Recognizing a Helical Surface with a Nanobody

A surface made mostly of helices sets a chemical problem: a binder must cover exposed hydrocarbon and aromatic rings without stranding the polar groups among them. The target here is a HEAT repeat domain-containing protein from Herbaspirillum, possibly a single domain of it, and the binder is a nanobody. All structures and effects on binding described here are inferred by computation and have not been observed in an experiment.

Target sequence: MYKLYDEYLGRDFSSDYWSDEGISQAGLILSRFTDSDWSALATSCLGKPEKWGIRCAETLGDIQSYNAILVLLQLLKSVNSDIRVAVLDSIRSHLSSAAYISPHVQEITDAVAQIRESRGVDHIVNLVLTSIEKQMVRLQMG

Starting nanobody: QVQLQESGGGLVQAGGSLRLSCAASGSTGRFFAMGWYRQAPGKQREFVAISNLLGPKYAGSVKGRFTISRDNAKNTVYLQMNSLEPEDTAVYYCNVVLDGANYWGQGTQVTVSA

A model of the two together, with the target as the first chain:
Amino acid sequence: MYKLYDEYLGRDFSSDYWSDEGISQAGLILSRFTDSDWSALATSCLGKPEKWGIRCAETLGDIQSYNAILVLLQLLKSVNSDIRVAVLDSIRSHLSSAAYISPHVQEITDAVAQIRESRGVDHIVNLVLTSIEKQMVRLQMG
Amino acid sequence: QVQLQESGGGLVQAGGSLRLSCAASGSTGRFFAMGWYRQAPGKQREFVAISNLLGPKYAGSVKGRFTISRDNAKNTVYLQMNSLEPEDTAVYYCNVVLDGANYWGQGTQVTVSA
């Protein structure tokens, strides 16, 4: 299933098609992933183009599993700030899963701080970062 | 069906050591992740340590004192706990991840006396 997902994310979609149908179809492929497929995704995702990385991050936001969170954390290591922002936006969907997030609180906190130190962070990105910071404080306070 | 059995808990004086074990049965495959959480009386369950494909991670409060390891042939995860403090007193739970599902053990009591 990993190869099918990889090829699907690389297709030439319009933004409208991706938003309307592409994300859902990619989610169906992910629903059939084994742990071997998740491991292949986690080890390969940083070598992919920007658009692929953003799509990967977007599709993982709705997959409620530790496997999805681990891949998102790999993508968070990207040198591409647009990918890192997309990853953080998707991590917001997982913050209700304290058992899944708590091992990685420091890594997420550091990534938020790094993006805030970037020049030119827009208002929408700042809202995403603030939302994450509030929820991370709640997880640490118990 | 995955079954988890923790062992190695008990009573120890501050500064002492314990080694927790968690044996998983009911699966022949490798677990995606194996880890330890703990819950003190009146507190929420908190992360202690996890072992996954990215290597070990530790809670800040235990880093340098606790070491997680695993034996994939036995489907067993270990937690070596050194320099124990009274604040480490809790029920310690094993957690494993297989095919997107979490499995939890029943827990083992660790009590660290002053």

Residues are numbered sequentially along each chain, without an antibody numbering scheme. In the starting design, the first baseline, Phe32 of the binder's CDR1 loop lies against the target's Asp35, Trp38, Tyr66, Asn67 and Leu70. CDR2 reaches from the target's Ser39 to Glu107, CDR3 meets Asp35, Tyr66 and Tyr100, and the framework touches Ala99, Pro103 and Gly142. Every mutation is in the binder.

The first trial puts asparagine in place of Leu54 in CDR2 and glutamate in place of Asp99 in CDR3. Due to these mutations, the predicted interaction is undermined. Leu54 rests on the target's Leu70 and Gln74, and Asp99 bonds through its backbone to the target's Asp35, despite their like charges. The variant has no reliable placement, so the loss cannot be traced to either mutation. The baseline stands.

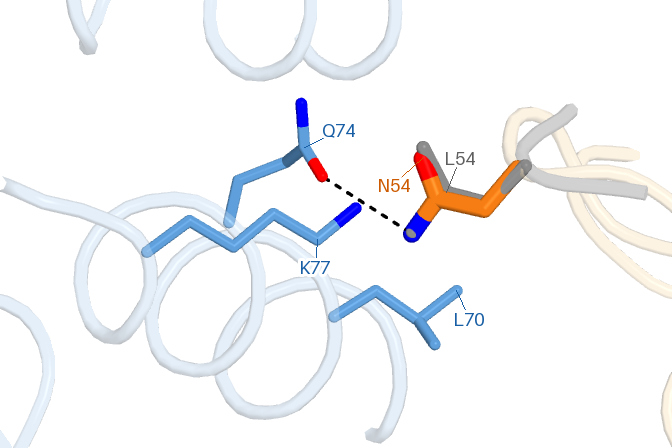
Asparagine in place of Leu54 near the target's Leu70, Gln74 and Lys77, with the old side chain gray, the new one orange and target residues blue. The close-ups each come from a single predicted structure, whose polar contacts are dashed; only those that persist from model to model count as bonds in the text.

Next come phenylalanine in place of Leu54 and leucine in place of Gly100 in CDR3. For binding to the target, the prediction is unfavorable. The glycine only grazes the target's Asp35, Ser65, Asn67 and Tyr100, and a side chain might crowd that spot. With no dependable model of the complex, this remains conjecture, and both mutations are dropped.

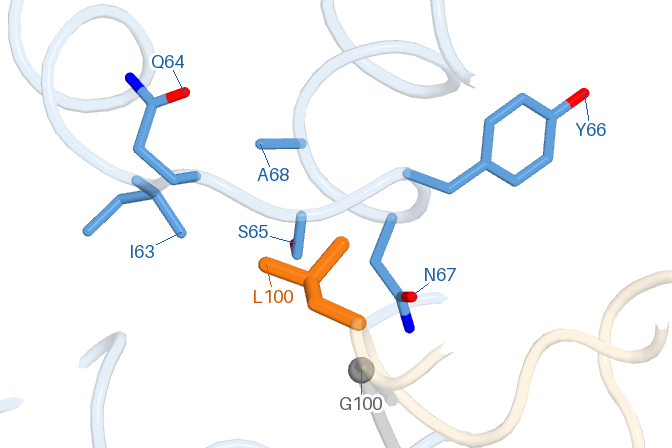
Leucine in place of Gly100, laid onto the earlier pose, beside the target's Ser65, Tyr66 and Asn67.

Aspartate in place of Asn52, applied to CDR2, yields a binder predicted to be tighter. The new residue keeps the hydrogen bond to the target's Tyr66 and the contact with Leu70, and now also lies against Tyr66. The binder's Lys57 gains a hydrogen bond to the target's His104. A carboxylate is a strong acceptor for a tyrosine hydroxyl, which may explain the gain. This variant becomes the baseline.

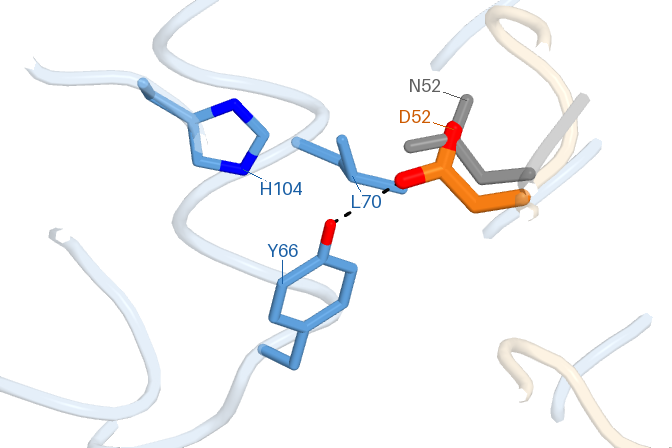
Aspartate in place of Asn52, with the target's Tyr66, Leu70 and His104.

With leucine in place of Ile50 in CDR2 and tryptophan in place of Asp99, the expectation is that binding weakens greatly. Ile50 fits against the target's Tyr66 and Pro103, while Asp99 hydrogen-bonds to Asp35. Altered branching or a bulky ring could disturb these contacts, but no convincing arrangement emerges to show which. Neither mutation is kept.

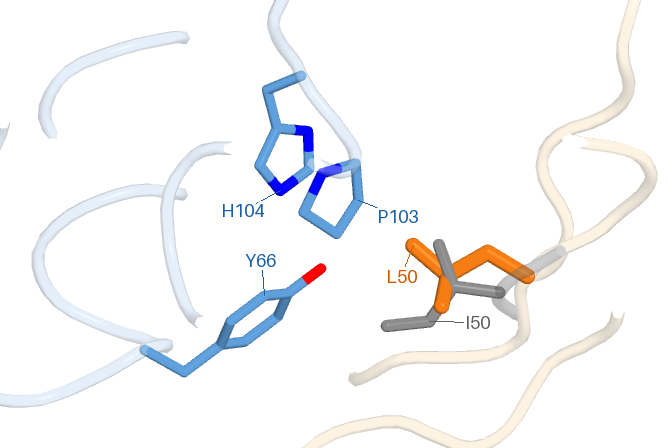
Leucine in place of Ile50, with the target's Tyr66, Pro103 and His104.

Benchmarked against the baseline, a variant with phenylalanine in place of Asp52 and lysine in place of Leu98 in CDR3 ranks far lower for predicted binding. Its position on the target is uncertain. Phenylalanine cannot reproduce the hydrogen bond to the target's Tyr66, whereas Leu98 merely brushes Asp35, so position 52 is the likelier cause. The baseline is retained.

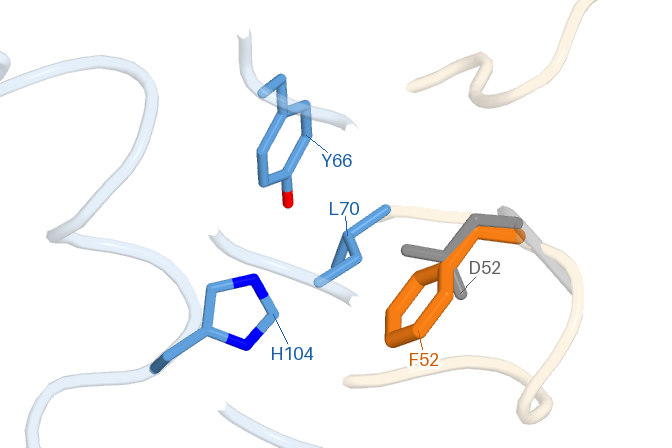
Phenylalanine in place of Asp52, with the target's Tyr66, Leu70 and His104.

If serine is introduced in place of Phe32 and valine in place of Ile50, the computed verdict is little change. Of the target residues their predecessors touch, serine keeps only Tyr66 and valine only Pro103. The binder shifts, however: its Arg30 forms a salt bridge with the target's Asp35, and its Leu53 moves from Ala42 and Leu70 to Trp38. New contacts perhaps offset the lost ones. The pair is not carried forward.

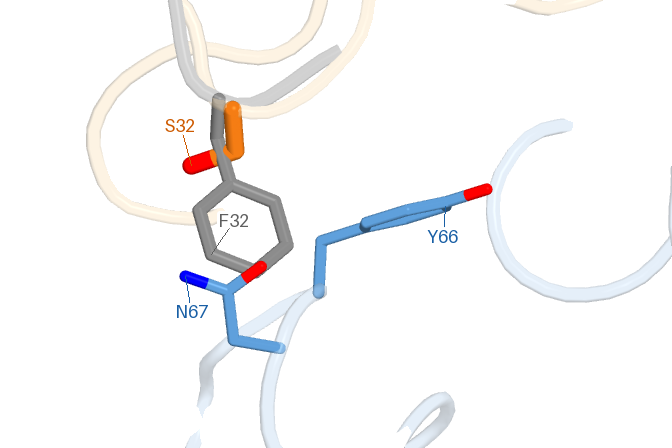
Serine in place of Phe32, with the old binder laid onto the new pose, beside the target's Tyr66 and Asn67.

Owing to aspartate in place of Asn102 in CDR3, the modelled interaction is weakened. Asparagine lies against the target's Tyr100 and hydrogen-bonds to it, while aspartate touches Ala99 instead. The binder's Phe32 also loses the target's Trp38, and its Asp99 loses a backbone bond to Asp35. A negative charge seems poorly suited beside this ring, and Asn102 stays.

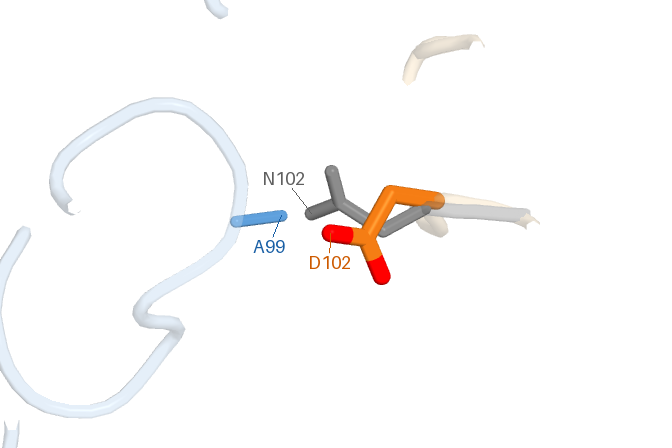
Aspartate in place of Asn102, with the old binder laid onto the new pose, beside the target's Ala99.

For phenylalanine in place of Leu54 with isoleucine in place of Val97 in CDR3, the binding forecast is favorable. The ring keeps the target's Leu70 and Gln74 and extends to Ala42 and Thr43, while the binder's Leu53 gives up Ala42 and Leu70. Isoleucine touches the target's Tyr66, as valine does. Broader nonpolar coverage is a plausible reason, though the mutations share the credit, and both enter the baseline. The result also casts suspicion on leucine at binder position 100 in the second trial.

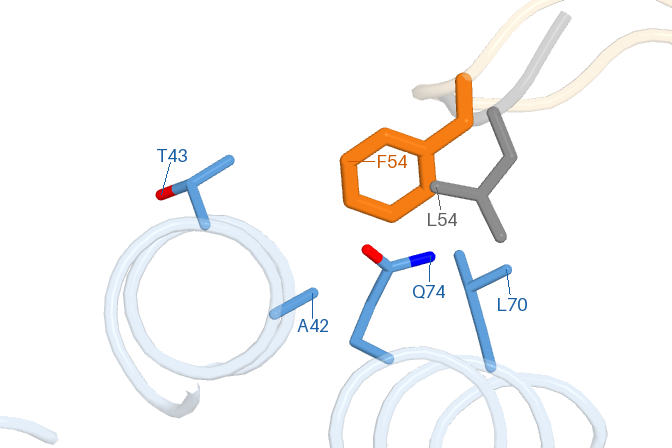
Phenylalanine in place of Leu54, with the target's Ala42, Thr43, Leu70 and Gln74.

Phenylalanine in place of Leu98, applied to this baseline, gives a binder predicted to be about equivalent. Either side chain makes only glancing contact with the target's Asp35, so the ring apparently finds nothing more to cover. The binder's Asp99 loses a hydrogen bond to the Asp35 backbone without evident cost. Leucine is retained.

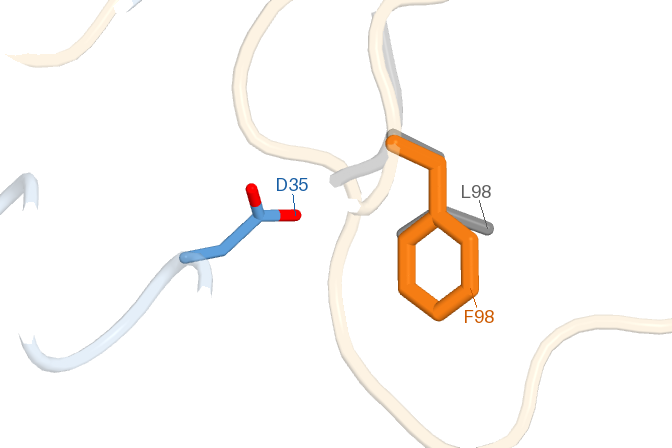
Phenylalanine in place of Leu98, with the target's Asp35.

Arginine in place of Phe32, together with leucine in place of Lys57 in CDR2, is expected to weaken binding severely. One mutation brings charge to the largely nonpolar patch around the target's Trp38, Tyr66 and Leu70. The other removes the amine that bonds to His104 and forms a salt bridge with Glu107. Either could be costly, and no trustworthy complex is available to separate them. Both are discarded.

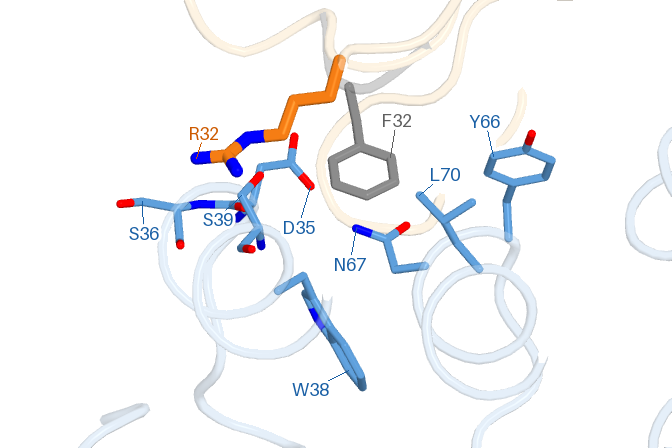
Arginine in place of Phe32, laid onto the earlier pose, with the target's Asp35, Trp38, Tyr66 and Leu70.

Compared with the baseline, the variant with isoleucine in place of Phe54 ranks lower in predicted binding. Isoleucine holds the target's Leu70 and Gln74 but falls short of Ala42 and Thr43. The binder's Leu53 regains Leu70 and its Gly100 bonds to the target's Tyr100, apparently without making up the difference. Reach and shape seem to matter as well as hydrophobicity, and phenylalanine stays.

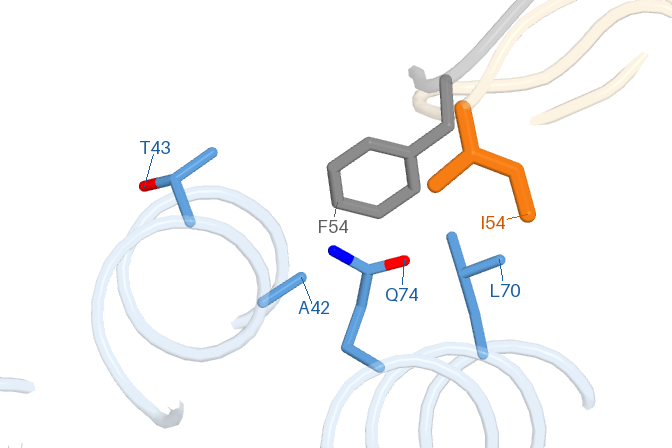
Isoleucine in place of Phe54, with the target's Ala42, Thr43, Leu70 and Gln74.

When histidine is put in place of Leu98 and leucine in place of Asn102, the predicted verdict is improvement. Histidine remains at the fringe of the target's Asp35. Leucine gives up the hydrogen bond to the target's Tyr100 but still lies against it, now joined by the binder's Ile97. Nonpolar cover for that ring may be worth more than the bond, although neither mutation is tested alone. Both join the baseline.

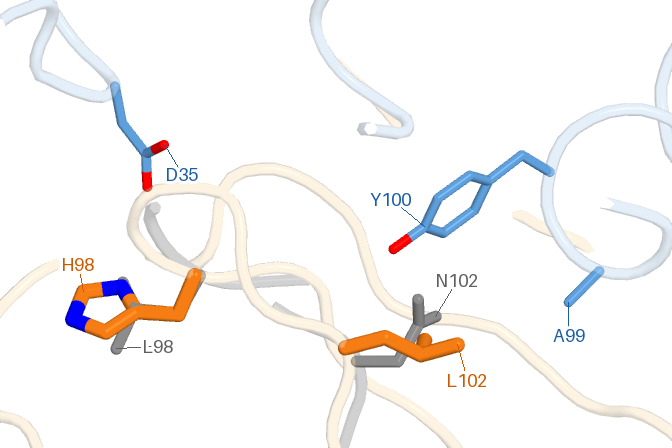
Leucine in place of Asn102 and histidine in place of Leu98, with the target's Asp35, Ala99 and Tyr100.

With tyrosine in place of Phe54 and serine in place of Gly100, the computed interaction is badly undermined. Tyrosine keeps the target's Leu70 and Gln74 but loses Ala42 and Thr43, and the binder's Leu53 also leaves Thr43. Serine makes a backbone hydrogen bond to the target's Tyr100, which does not rescue the pair. The baseline is unchanged.

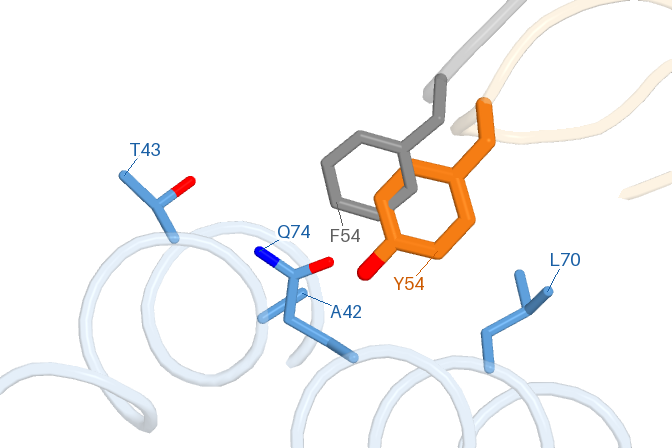
Tyrosine in place of Phe54, with the target's Ala42, Thr43, Leu70 and Gln74.

For tyrosine in place of Phe32 with asparagine in place of Asp99, the predicted effect is strongly unfavorable. Tyrosine makes no lasting contact with the patch that phenylalanine covers. Asparagine removes the like-charge pairing with the target's Asp35 but also loses the backbone bond to it. The hydroxyl may be hard to accommodate, or CDR3 may lose its hold. Neither mutation is adopted.

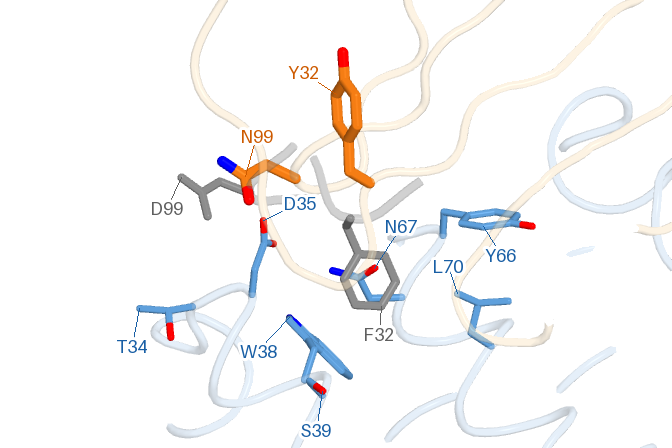
Tyrosine in place of Phe32 and asparagine in place of Asp99, with the target's Asp35, Trp38, Tyr66 and Leu70.

Tyrosine in place of Phe54, applied alone, yields a binder predicted to be looser. It gains a hydrogen bond to the target's Gln74, and the binder's His98 gains one to Asp35. Yet the ring again leaves Ala42 and Thr43, and the binder's Leu53 loses Ser39 and Thr43. The new bonds apparently do not repay the lost packing, so phenylalanine stays. The larger fall with serine at binder position 100 suggests that serine carries its own cost.

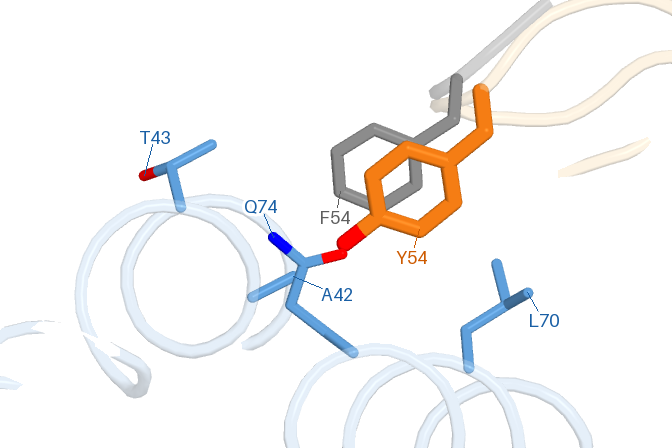
Tyrosine alone in place of Phe54, with the target's Ala42, Thr43, Leu70 and Gln74.

The best design overall carries Asp52, Phe54, Ile97, His98 and Leu102. It is predicted to bind far better than the starting nanobody, and its interface is modelled with confidence.

Final nanobody: QVQLQESGGGLVQAGGSLRLSCAASGSTGRFFAMGWYRQAPGKQREFVAISDLFGPKYAGSVKGRFTISRDNAKNTVYLQMNSLEPEDTAVYYCNVIHDGALYWGQGTQVTVSA

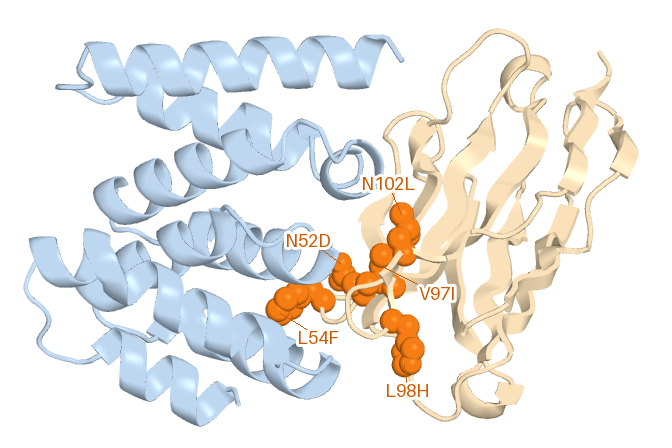
The final complex, with the target pale blue, the binder pale orange and side chains that differ from the start as orange spheres.

The predictions favor a binder that surrounds the target's Tyr66 with nonpolar side chains, here Phe32, Ile50 and Ile97, and offers it a hydrogen bond from Asp52. At binder position 54 they prefer phenylalanine, which spans the target's Ala42, Thr43, Leu70 and Gln74, to isoleucine or tyrosine. Leucine at binder position 102 appears to suit the target's Tyr100, while peripheral position 98 accepts several side chains. The favored design also keeps Lys57 against the target's His104 and Glu107, the backbone of Asp99 against Asp35, and its framework contacts.

The predictions disfavor aspartate at binder position 102 and extra hydrogen bonds gained at the expense of packing around position 54. More tentatively, since the evidence comes from paired mutations, they favor keeping the binder's Gly100 and Asp99 and avoiding arginine or tyrosine at position 32.